Designing a minibinder against a cyanobacterial transketolase

The target is a protein from Cyanophyceae listed as transketolase, and the sequence used here may be just one domain of it. The site combines a strand bearing both hydrophobic and acidic side chains with neighboring strands and arginine-containing loops.

Target sequence: MHLFSNRSKVLGALLTPLLLGAPVVAHEIETSTAGDVAATFHIEPSHHPTAGKPSTAWFALTRRGGQVIPLAQCNCQLAVYPVPYKAGKTPALIKPTLKSLDIERYKGIPAATITFLKAGMYELRLTGTAKPGANFQPFSLSYRVTVGG

Starting minibinder, 78 residues: QIVIIKVNDDGATISLEASEEYAEPFANLIMDLLAAKRKGASSAKIERLIDKLRKLAKKQGLAASEDQVEKLIARLAQ

Structure prediction before any mutation:
């Protein structure tokens, strides 16, 4: 049961590269299928959120050439799914309200506050179509987030 | 730190690594190259974009990024 060290089980966990040796991925950029939109995903305060604590997810949407697409130009929606899930069958766990955020060089980009209730892997799916006056093709972009306890 | 760039081409998802400093310009060049290829742009324009992409990949100092760029270029030559 208890040795002085807590940790016959810790041996297995400490050998997990996810804790100690995993490469650090700062964030992801995904380009749309049509190739005219890209989104950079950030989540604060950590790309490894803690269950029960709020995170702010934000998506720097840009056109080819790097011009920002603000939320005001997008019929955008965000949905959070458990991983794994069956596309078209598994309902979203959360559909957070998107709000405009000014951060870094980006003005008015989509952002949402998300509290993940349980540890696990999730997929955040951002979808959008152009509002009148904007011109970009519909997009569906996905990002994975691992949430700890 | 690295950034993963995911691109779609002909229904395949292609992943490339980039340094944080160059990730946005790298993604923009890749998007420009794919768009130029899809529109049937001139060989000269395609080669100029390829040259820019190679130079940027080299600037990052990431061997994996250079290899992934060459695989992308080879795919587009088909």
């Amino acid at each position: 049961m208890h040795l002085f060290s807590n940790r016959s089980k810790v041996l297995g966990a400490l050998l997990t590269p996810l804790l100690l040796g995993a490469p650090v991925v700062a964030h992801e950029i995904e380009t749309s299928t049509a190739g005219d939109v890209a989104a950079t995903f950030h989540i604060e305060p950590s790309h490894h959120p803690t269950a029960g604590k709020p995170s702010t997810a934000w998506f720097a949407l840009t056109r080819r050439g790097g011009q920002v697409i603000p939320l005001a130009q997008c019929n955008c929606q965000l949905a959070v799914y458990p991983v794994p899930y069956k596309a078209g069958k598994t309902p979203a766990l959360i559909k957070p309200t998107l709000k405009s955020l000014d951060i870094e060089r980006y003005k008015g980009i989509p952002a949402a506050t998300i509290t993940f209730l349980k540890a696990g892997m999730y997929e955040l799916r951002l979808t959008g179509t152009a509002k009148p006056g904007a011109n970009f093709q519909p997009f569906s972009l996905s990002y994975r987030v691992t949430v700890g306890g | 730190q690295i950034v993963i760039i995911k691109v779609n081409d002909d229904g395949a998802t292609i992943s490339l690594e980039a340094s944080e400093e160059y990730a946005e310009p790298f993604a923009n060049l890749i998007m420009d190259l794919l768009a130029a290829k899809r529109k049937g742009a001139s060989s000269a324009k395609i080669e100029r974009l390829i040259d820019k992409l190679r130079k940027l990949a080299k600037k990052q100092g990431l061997a994996a990024s250079e290899d992934q760029v060459e695989k992308l270029i080879a795919r587009l030559a088909q």

All structures and binding outcomes here are computed rather than measured, with each verdict resting on an assessment of a predicted interface.

The binder's first strand pairs through backbone hydrogen bonds with the target stretch from Val24 to Thr31, while its first helix lies against target residues including Ile29, Arg64 and Tyr106. Mutations always refer to the binder. Each mutant is made from the running best, initially the starting design.

What does M31S do to predicted affinity for the target? It reduces it sharply. Met31, on the binder's first helix, nestles among target Thr31, Asp36, Val37, Ala38 and Arg64, and the mutant has no reliable placement on the target. Serine is probably too short and polar to fill that space. Met31 stays.

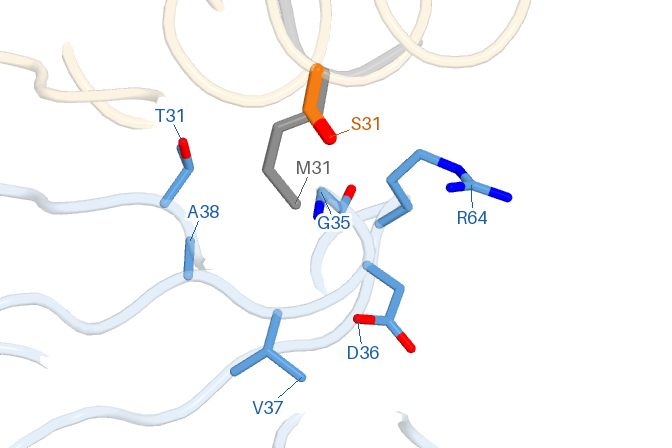
M31S overlaid on the earlier pose, with the old side chain gray, the new one orange, and target Thr31, Gly35, Asp36, Val37, Ala38 and Arg64 blue. Dashes in these pictures mark polar contacts in a single prediction; the text goes by what most predictions agree on, which may be fewer bonds.

Do I2V, I4E and E24Q strengthen the binder's hold? No, predicted binding gets much weaker, and no convincing complex forms. In the running best, binder Ile2 and Ile4 touch target Val25 from the first strand, and binder Glu24 forms a salt bridge from the helix to target Arg105. Trimming hydrophobic surface, adding an acid near target Glu28 and neutralizing the bridge could each contribute. None is kept.

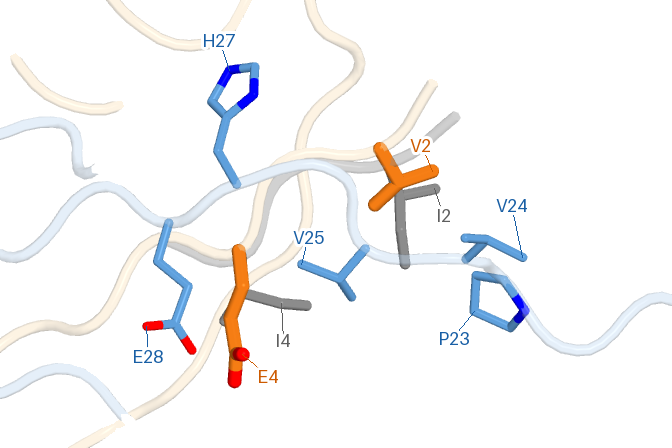
I2V and I4E beside target Pro23, Val24, Val25, His27 and Glu28.

Is predicted binding gained or reduced with I2F? Reduced, so the mutation is dropped. Binder Ile2 makes backbone hydrogen bonds with target Val24 and Ala26, whereas phenylalanine only grazes target Val25 and Ala26. Binder Gln1 also loses contact with target Ala26. The bulky ring may loosen this end of the strand pairing.

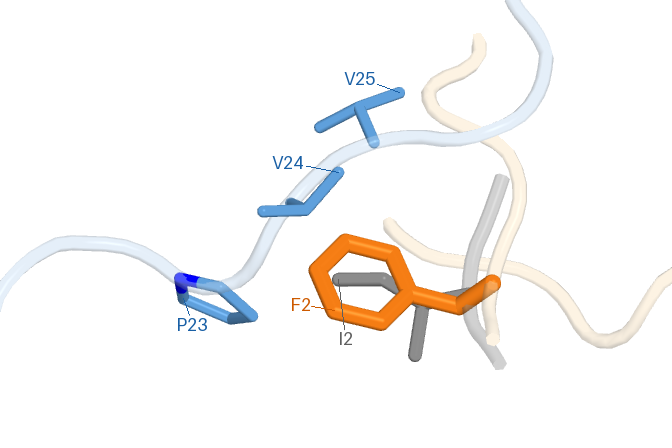
I2F beside target Pro23, Val24 and Val25.

Is the mutant with K6L, M31E and A35Y worse at binding than the running best? Yes, it is predicted to be far worse, with no dependable pose, and is discarded. Leucine cannot make the salt bridges from binder Lys6 to target Glu28 and Glu30. On the helix, glutamate brings charge near target Asp36, and tyrosine adds bulk where binder Ala35 meets target Arg64. Any of these could be responsible.

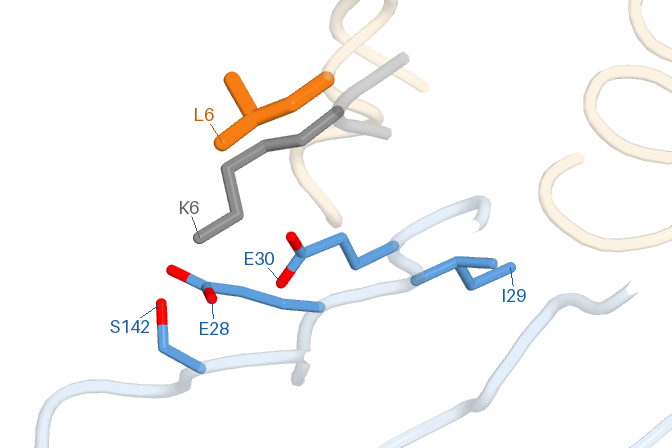
K6L overlaid on the earlier pose, with target Glu28, Ile29, Glu30 and Ser142.

What do V3Q, E24R and N28H do to affinity? They greatly reduce it in the prediction, leaving the binder's position uncertain. Binder Val3 ordinarily rests on target His27, Glu28 and Ile29, and binder Asn28 on target Gly65. Reversing the charge of binder Glu24 plausibly repels target Arg105, though the other two mutations may matter as much. The starting design stands.

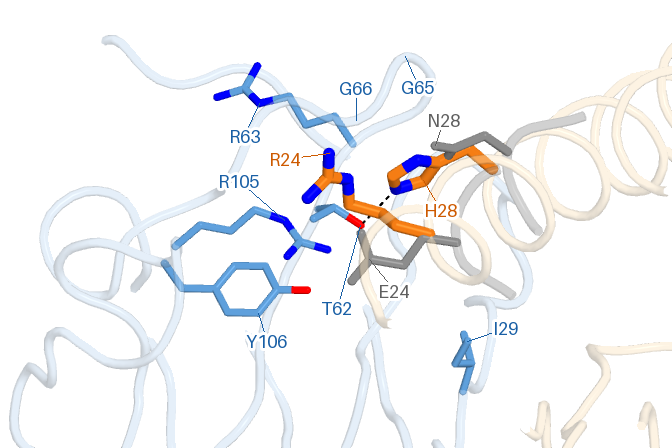
E24R and N28H with target Ile29, Thr62, Arg63, Gly65, Gly66, Arg105 and Tyr106.

Does E20S tighten the binder's grip? No, modelled binding gets weaker. Glu20 on the binder's first helix leans against target His27, while serine makes no lasting contact. Binder Asn8 gains a hydrogen bond to target Glu30, but binder Ile2 loses its backbone bonds to target Val24 and Ala26. The longer side chain may help seat the nearby strand, and it is retained.

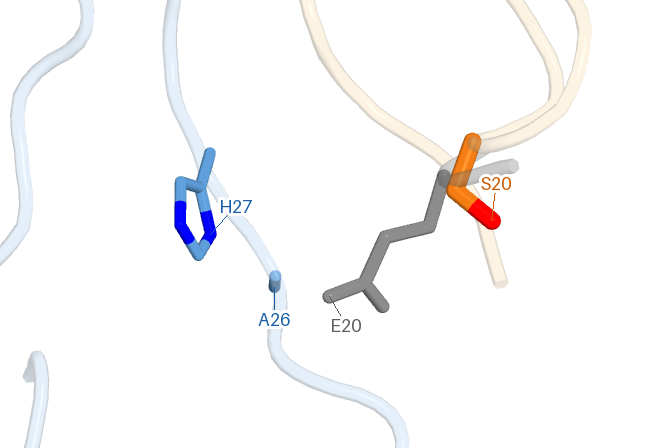
E20S beside target Ala26 and His27.

Is binding gained or reduced with I5E, R38I and K39L? It is predicted to fall steeply, with no trustworthy pose, so all three are left behind. K39L removes a positive charge near target Arg64, which sounds helpful. However, R38I removes the side chain that hydrogen-bonds to the backbone of target Ala34, and I5E puts a charge in the pairing strand near hydrophobic target Ile29. Their effects cannot be separated.

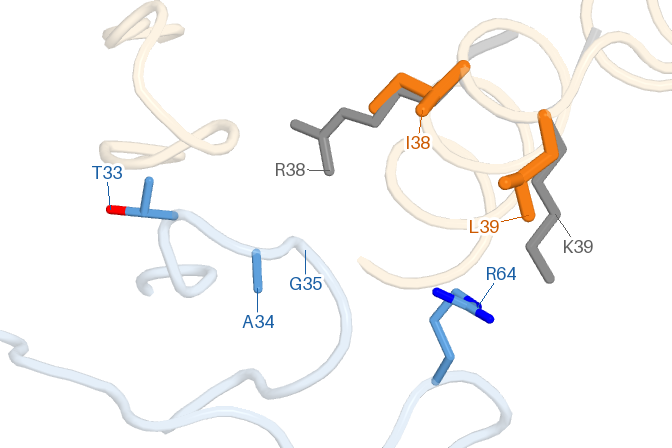
K39L and R38I overlaid on the earlier pose, with target Thr33, Ala34, Gly35 and Arg64.

Is the M31W mutant a poorer binder than the running best? Yes, far poorer by computation, and it finds no well-defined placement. The rigid indole probably cannot fit between target Thr31, Ala38 and Arg64 as flexible methionine does. Together with the serine result, this suggests that shape matters as well as hydrophobicity. Binder Met31 stays again.

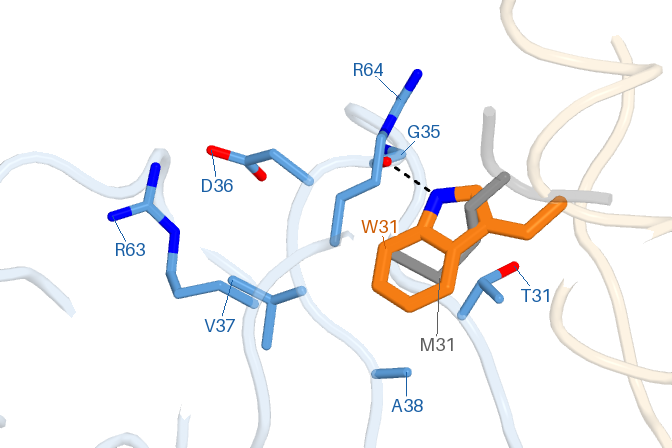
M31W among target Thr31, Gly35, Asp36, Val37, Ala38, Arg63 and Arg64.

How does N28I affect predicted affinity? It leaves it about the same. Isoleucine extends this helix position's contact from target Gly65 to Gly66 as well, and binder Asn8 now meets target Thr33. Salt bridges from binder Lys6 to target Glu30 and from binder Asp32 to target Arg64 disappear, so gains and losses may cancel. The mutation is not adopted.

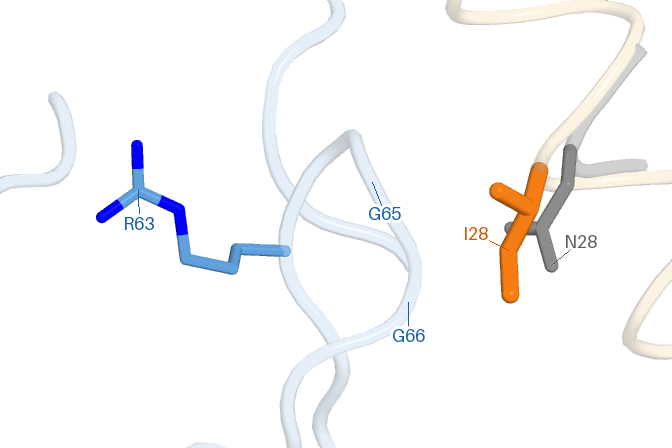
N28I beside target Arg63, Gly65 and Gly66.

Does N8K strengthen how the binder holds onto the target? Yes, it strengthens predicted binding. Asn8, on the binder's first strand, only brushes target Thr31 and Thr33. Lysine lies against target Glu30 and Thr33, forms a salt bridge with that glutamate, and hydrogen-bonds to target Thr31 and the backbone of target Ser140. Its reach and charge appear to outweigh a lost contact between binder Met31 and target Val37. This mutant becomes the running best.

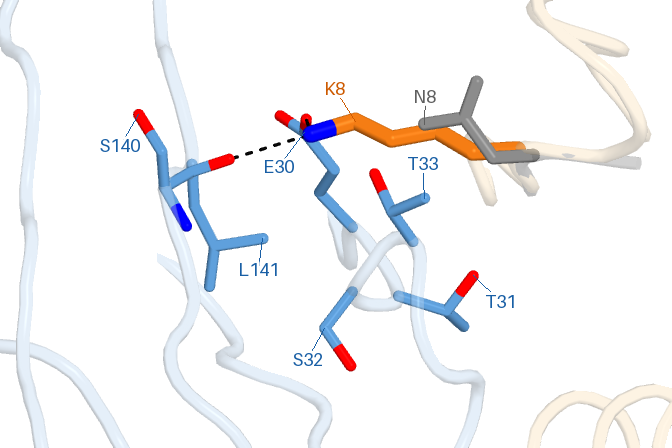
N8K with target Glu30, Thr31, Ser32, Thr33, Ser140 and Leu141.

Is binding gained or reduced with I4R, D32S and A63K? Gained, according to the prediction. Binder Arg4 keeps isoleucine's backbone bonds to target His27 and Ile29 and its contact with target Val25, and also reaches target Glu28. Positive charge may suit that acidic neighbor, although no salt bridge appears. Binder Ser32 gives up aspartate's bridge to target Arg64, against which binder Ala35 settles, while binder Lys63 on the third helix makes no steady contact. No single mutation can take the credit, and all three join N8K in the running best.

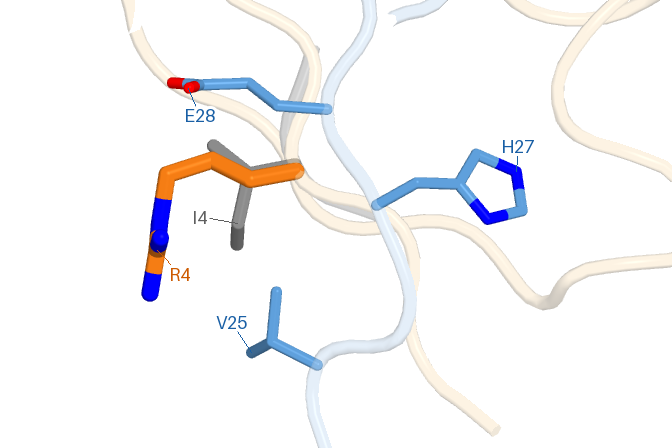
I4R beside target Val25, His27 and Glu28.

Is the mutant with I2M, D10N and L49I worse at binding than this running best? Yes, it is expected to be much worse and is set aside. Binder Met2 preserves the backbone pairing but loses isoleucine's contact with target Pro23, and binder Ile5 comes away from target Ile29. The other mutations, in a loop and the second helix, have no steady target contact before or after. Looser strand packing is one possible cause.

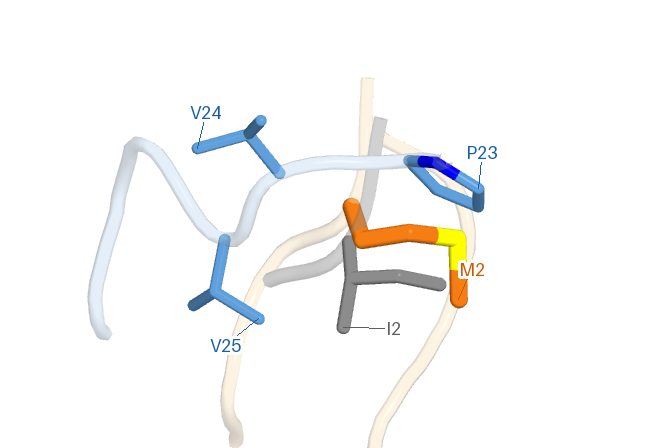
I2M beside target Pro23, Val24 and Val25.

What happens to affinity with I2M, V3T and A35S? Computed affinity drops a long way, so none is kept. This time binder Met2 loses the backbone bonds to target Val24 and Ala26, and binder Ile5 again leaves target Ile29. Binder Thr3 still touches target His27 and Ile29, and binder Ser35 still touches target Arg64. A fraying strand end may explain the loss, but the mutation responsible is unclear.

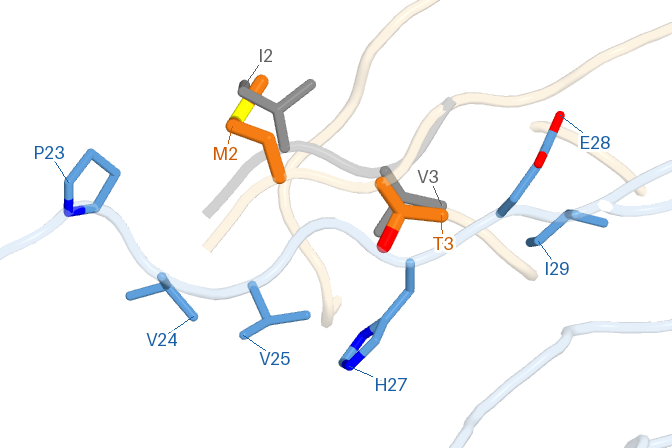
I2M and V3T with target Pro23, Val24, Val25, His27, Glu28 and Ile29.

Does V3T alone strengthen the hold? No, predicted binding gets far weaker. Binder Val3 sits against target His27 and Ile29, but threonine keeps neither contact. The binder shifts, gaining hydrogen bonds to target Ser142 while losing backbone bonds to target Ala26 and His27. Because threonine nearly matches valine in size, the likely problem is a hydroxyl where a methyl group used to pack. Valine stays.

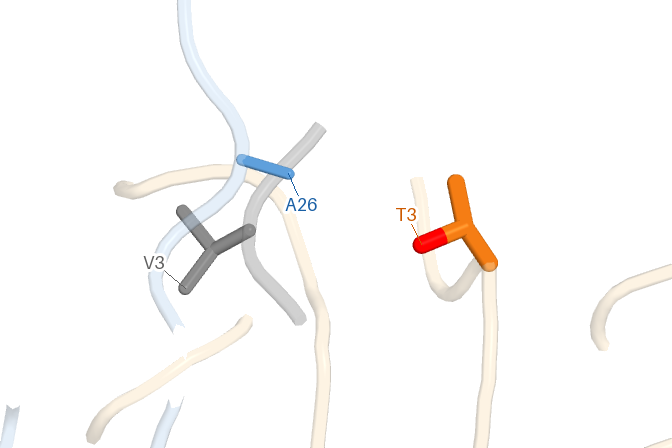
V3T near target Ala26, with the old binder overlaid on the new pose.

Is modelled binding gained or reduced with I14A? Greatly reduced, and the mutation is rejected. Neither side chain at this position on the binder's second strand makes steady contact with the target, so the contacts offer no explanation. Isoleucine may support the binder's own fold.

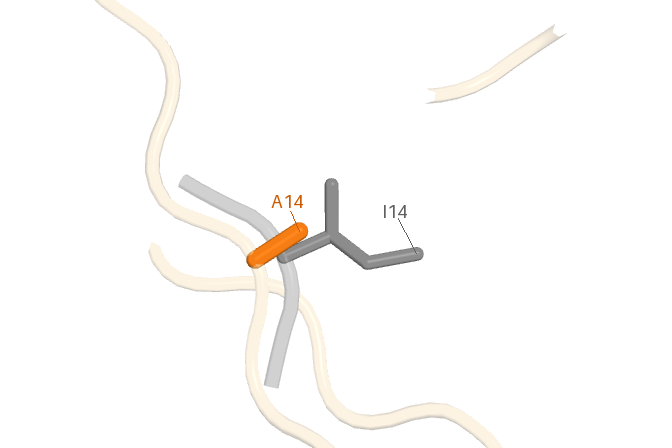
I14A, with no target residue close enough to be drawn.

Is the A77L mutant worse at binding than the running best? No, they are predicted to be comparable. On the binder's third helix, neither alanine nor leucine engages the target, which may be why the added bulk matters little. The running best is unchanged.

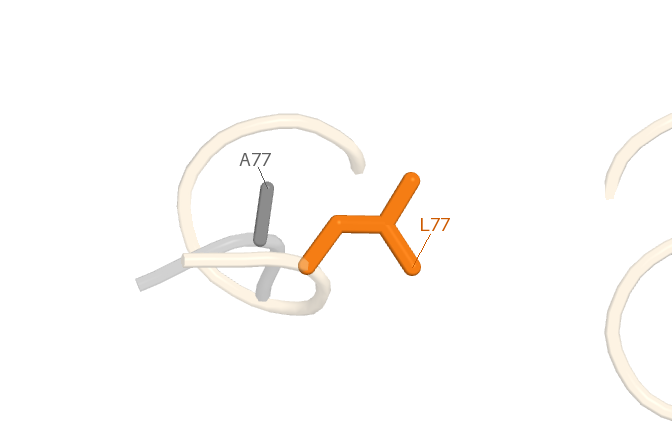
A77L, with no target residue near enough to show.

What do V3T, A35S and D51R do to predicted affinity? They reduce it heavily and are not carried forward. Binder Ser35 gains a hydrogen bond to target Arg64, but binder Thr3 loses valine's contacts and binder Lys8 leaves target Thr33. Position 51, on the binder's second helix, has no steady target contact either way. V3T could account for the drop, given its effect alone.

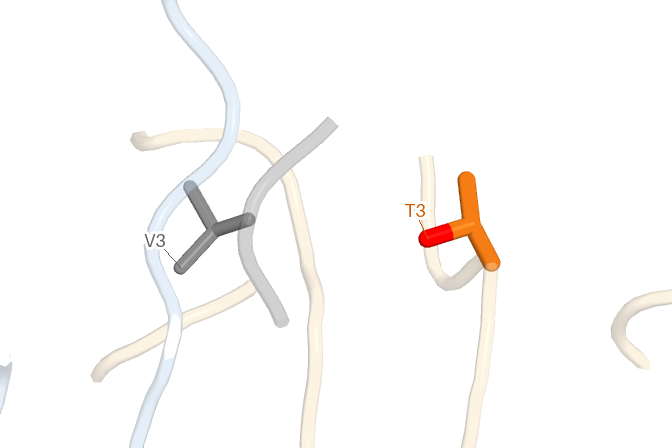
V3T with the old binder overlaid on the new pose and no target residue close enough to draw.

Does K8F give the binder a firmer hold? No, computed binding gets much weaker. Phenylalanine still touches target Thr33 but loses the salt bridge to target Glu30 and the hydrogen bonds to target Thr31 and Ser140. Since lysine outperforms both asparagine and phenylalanine, this position seems to reward a long side chain with a positive tip. Binder Lys8 stays.

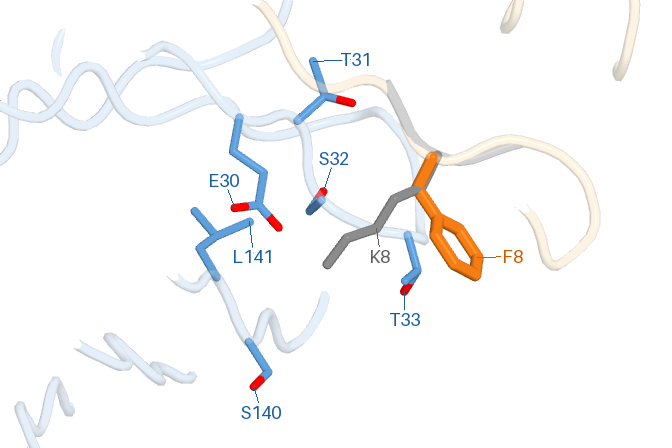
K8F with target Glu30, Thr31, Ser32, Thr33, Ser140 and Leu141.

The best design overall carries I4R, N8K, D32S and A63K. It is predicted to bind far better than the starting design, and its interface is modelled with confidence.

Final sequence: QIVRIKVKDDGATISLEASEEYAEPFANLIMSLLAAKRKGASSAKIERLIDKLRKLAKKQGLKASEDQVEKLIARLAQ

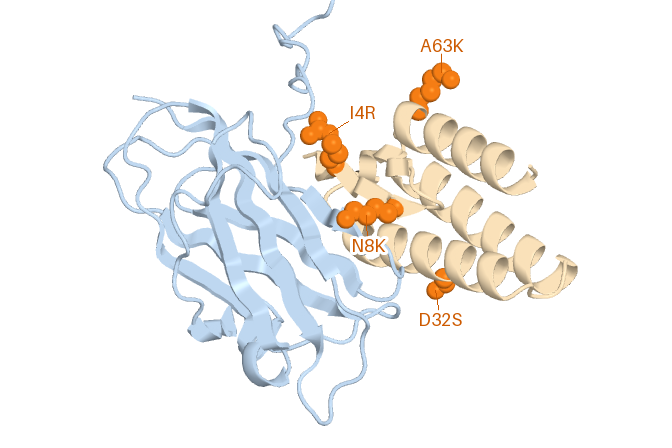
The whole final complex, with the target pale blue, the binder pale orange and the side chains that differ from the start as orange spheres.

Against this target, the predictions favor a binder strand that stays paired from target Val24 to Thr31. Its beginning does best with branched hydrophobic residues: binder Ile2 by target Pro23, and binder Val3 and Ile5 against target Ile29. Long, positive side chains suit the acidic patch, with binder Lys6 bridging to target Glu28 and Glu30, and binder Lys8 to Glu30. Binder Arg4 fits the same pattern, though of these three only Lys8 has been tested in isolation.

On the first helix, the predictions favor flexible binder Met31 between target Thr31, Ala38 and Arg64, and binder Glu20 against target His27. Binder Glu24, facing target Arg105 and Tyr106, and a small Ala35 also look worth keeping, although that evidence comes from combined mutations. The salt bridge from binder Asp32 appears dispensable. The predictions argue against a polar residue at binder position 3, aromatic rings at 2 and 8, a much smaller or bulkier residue at 31, and shortening Ile14, even though it lies outside the interface.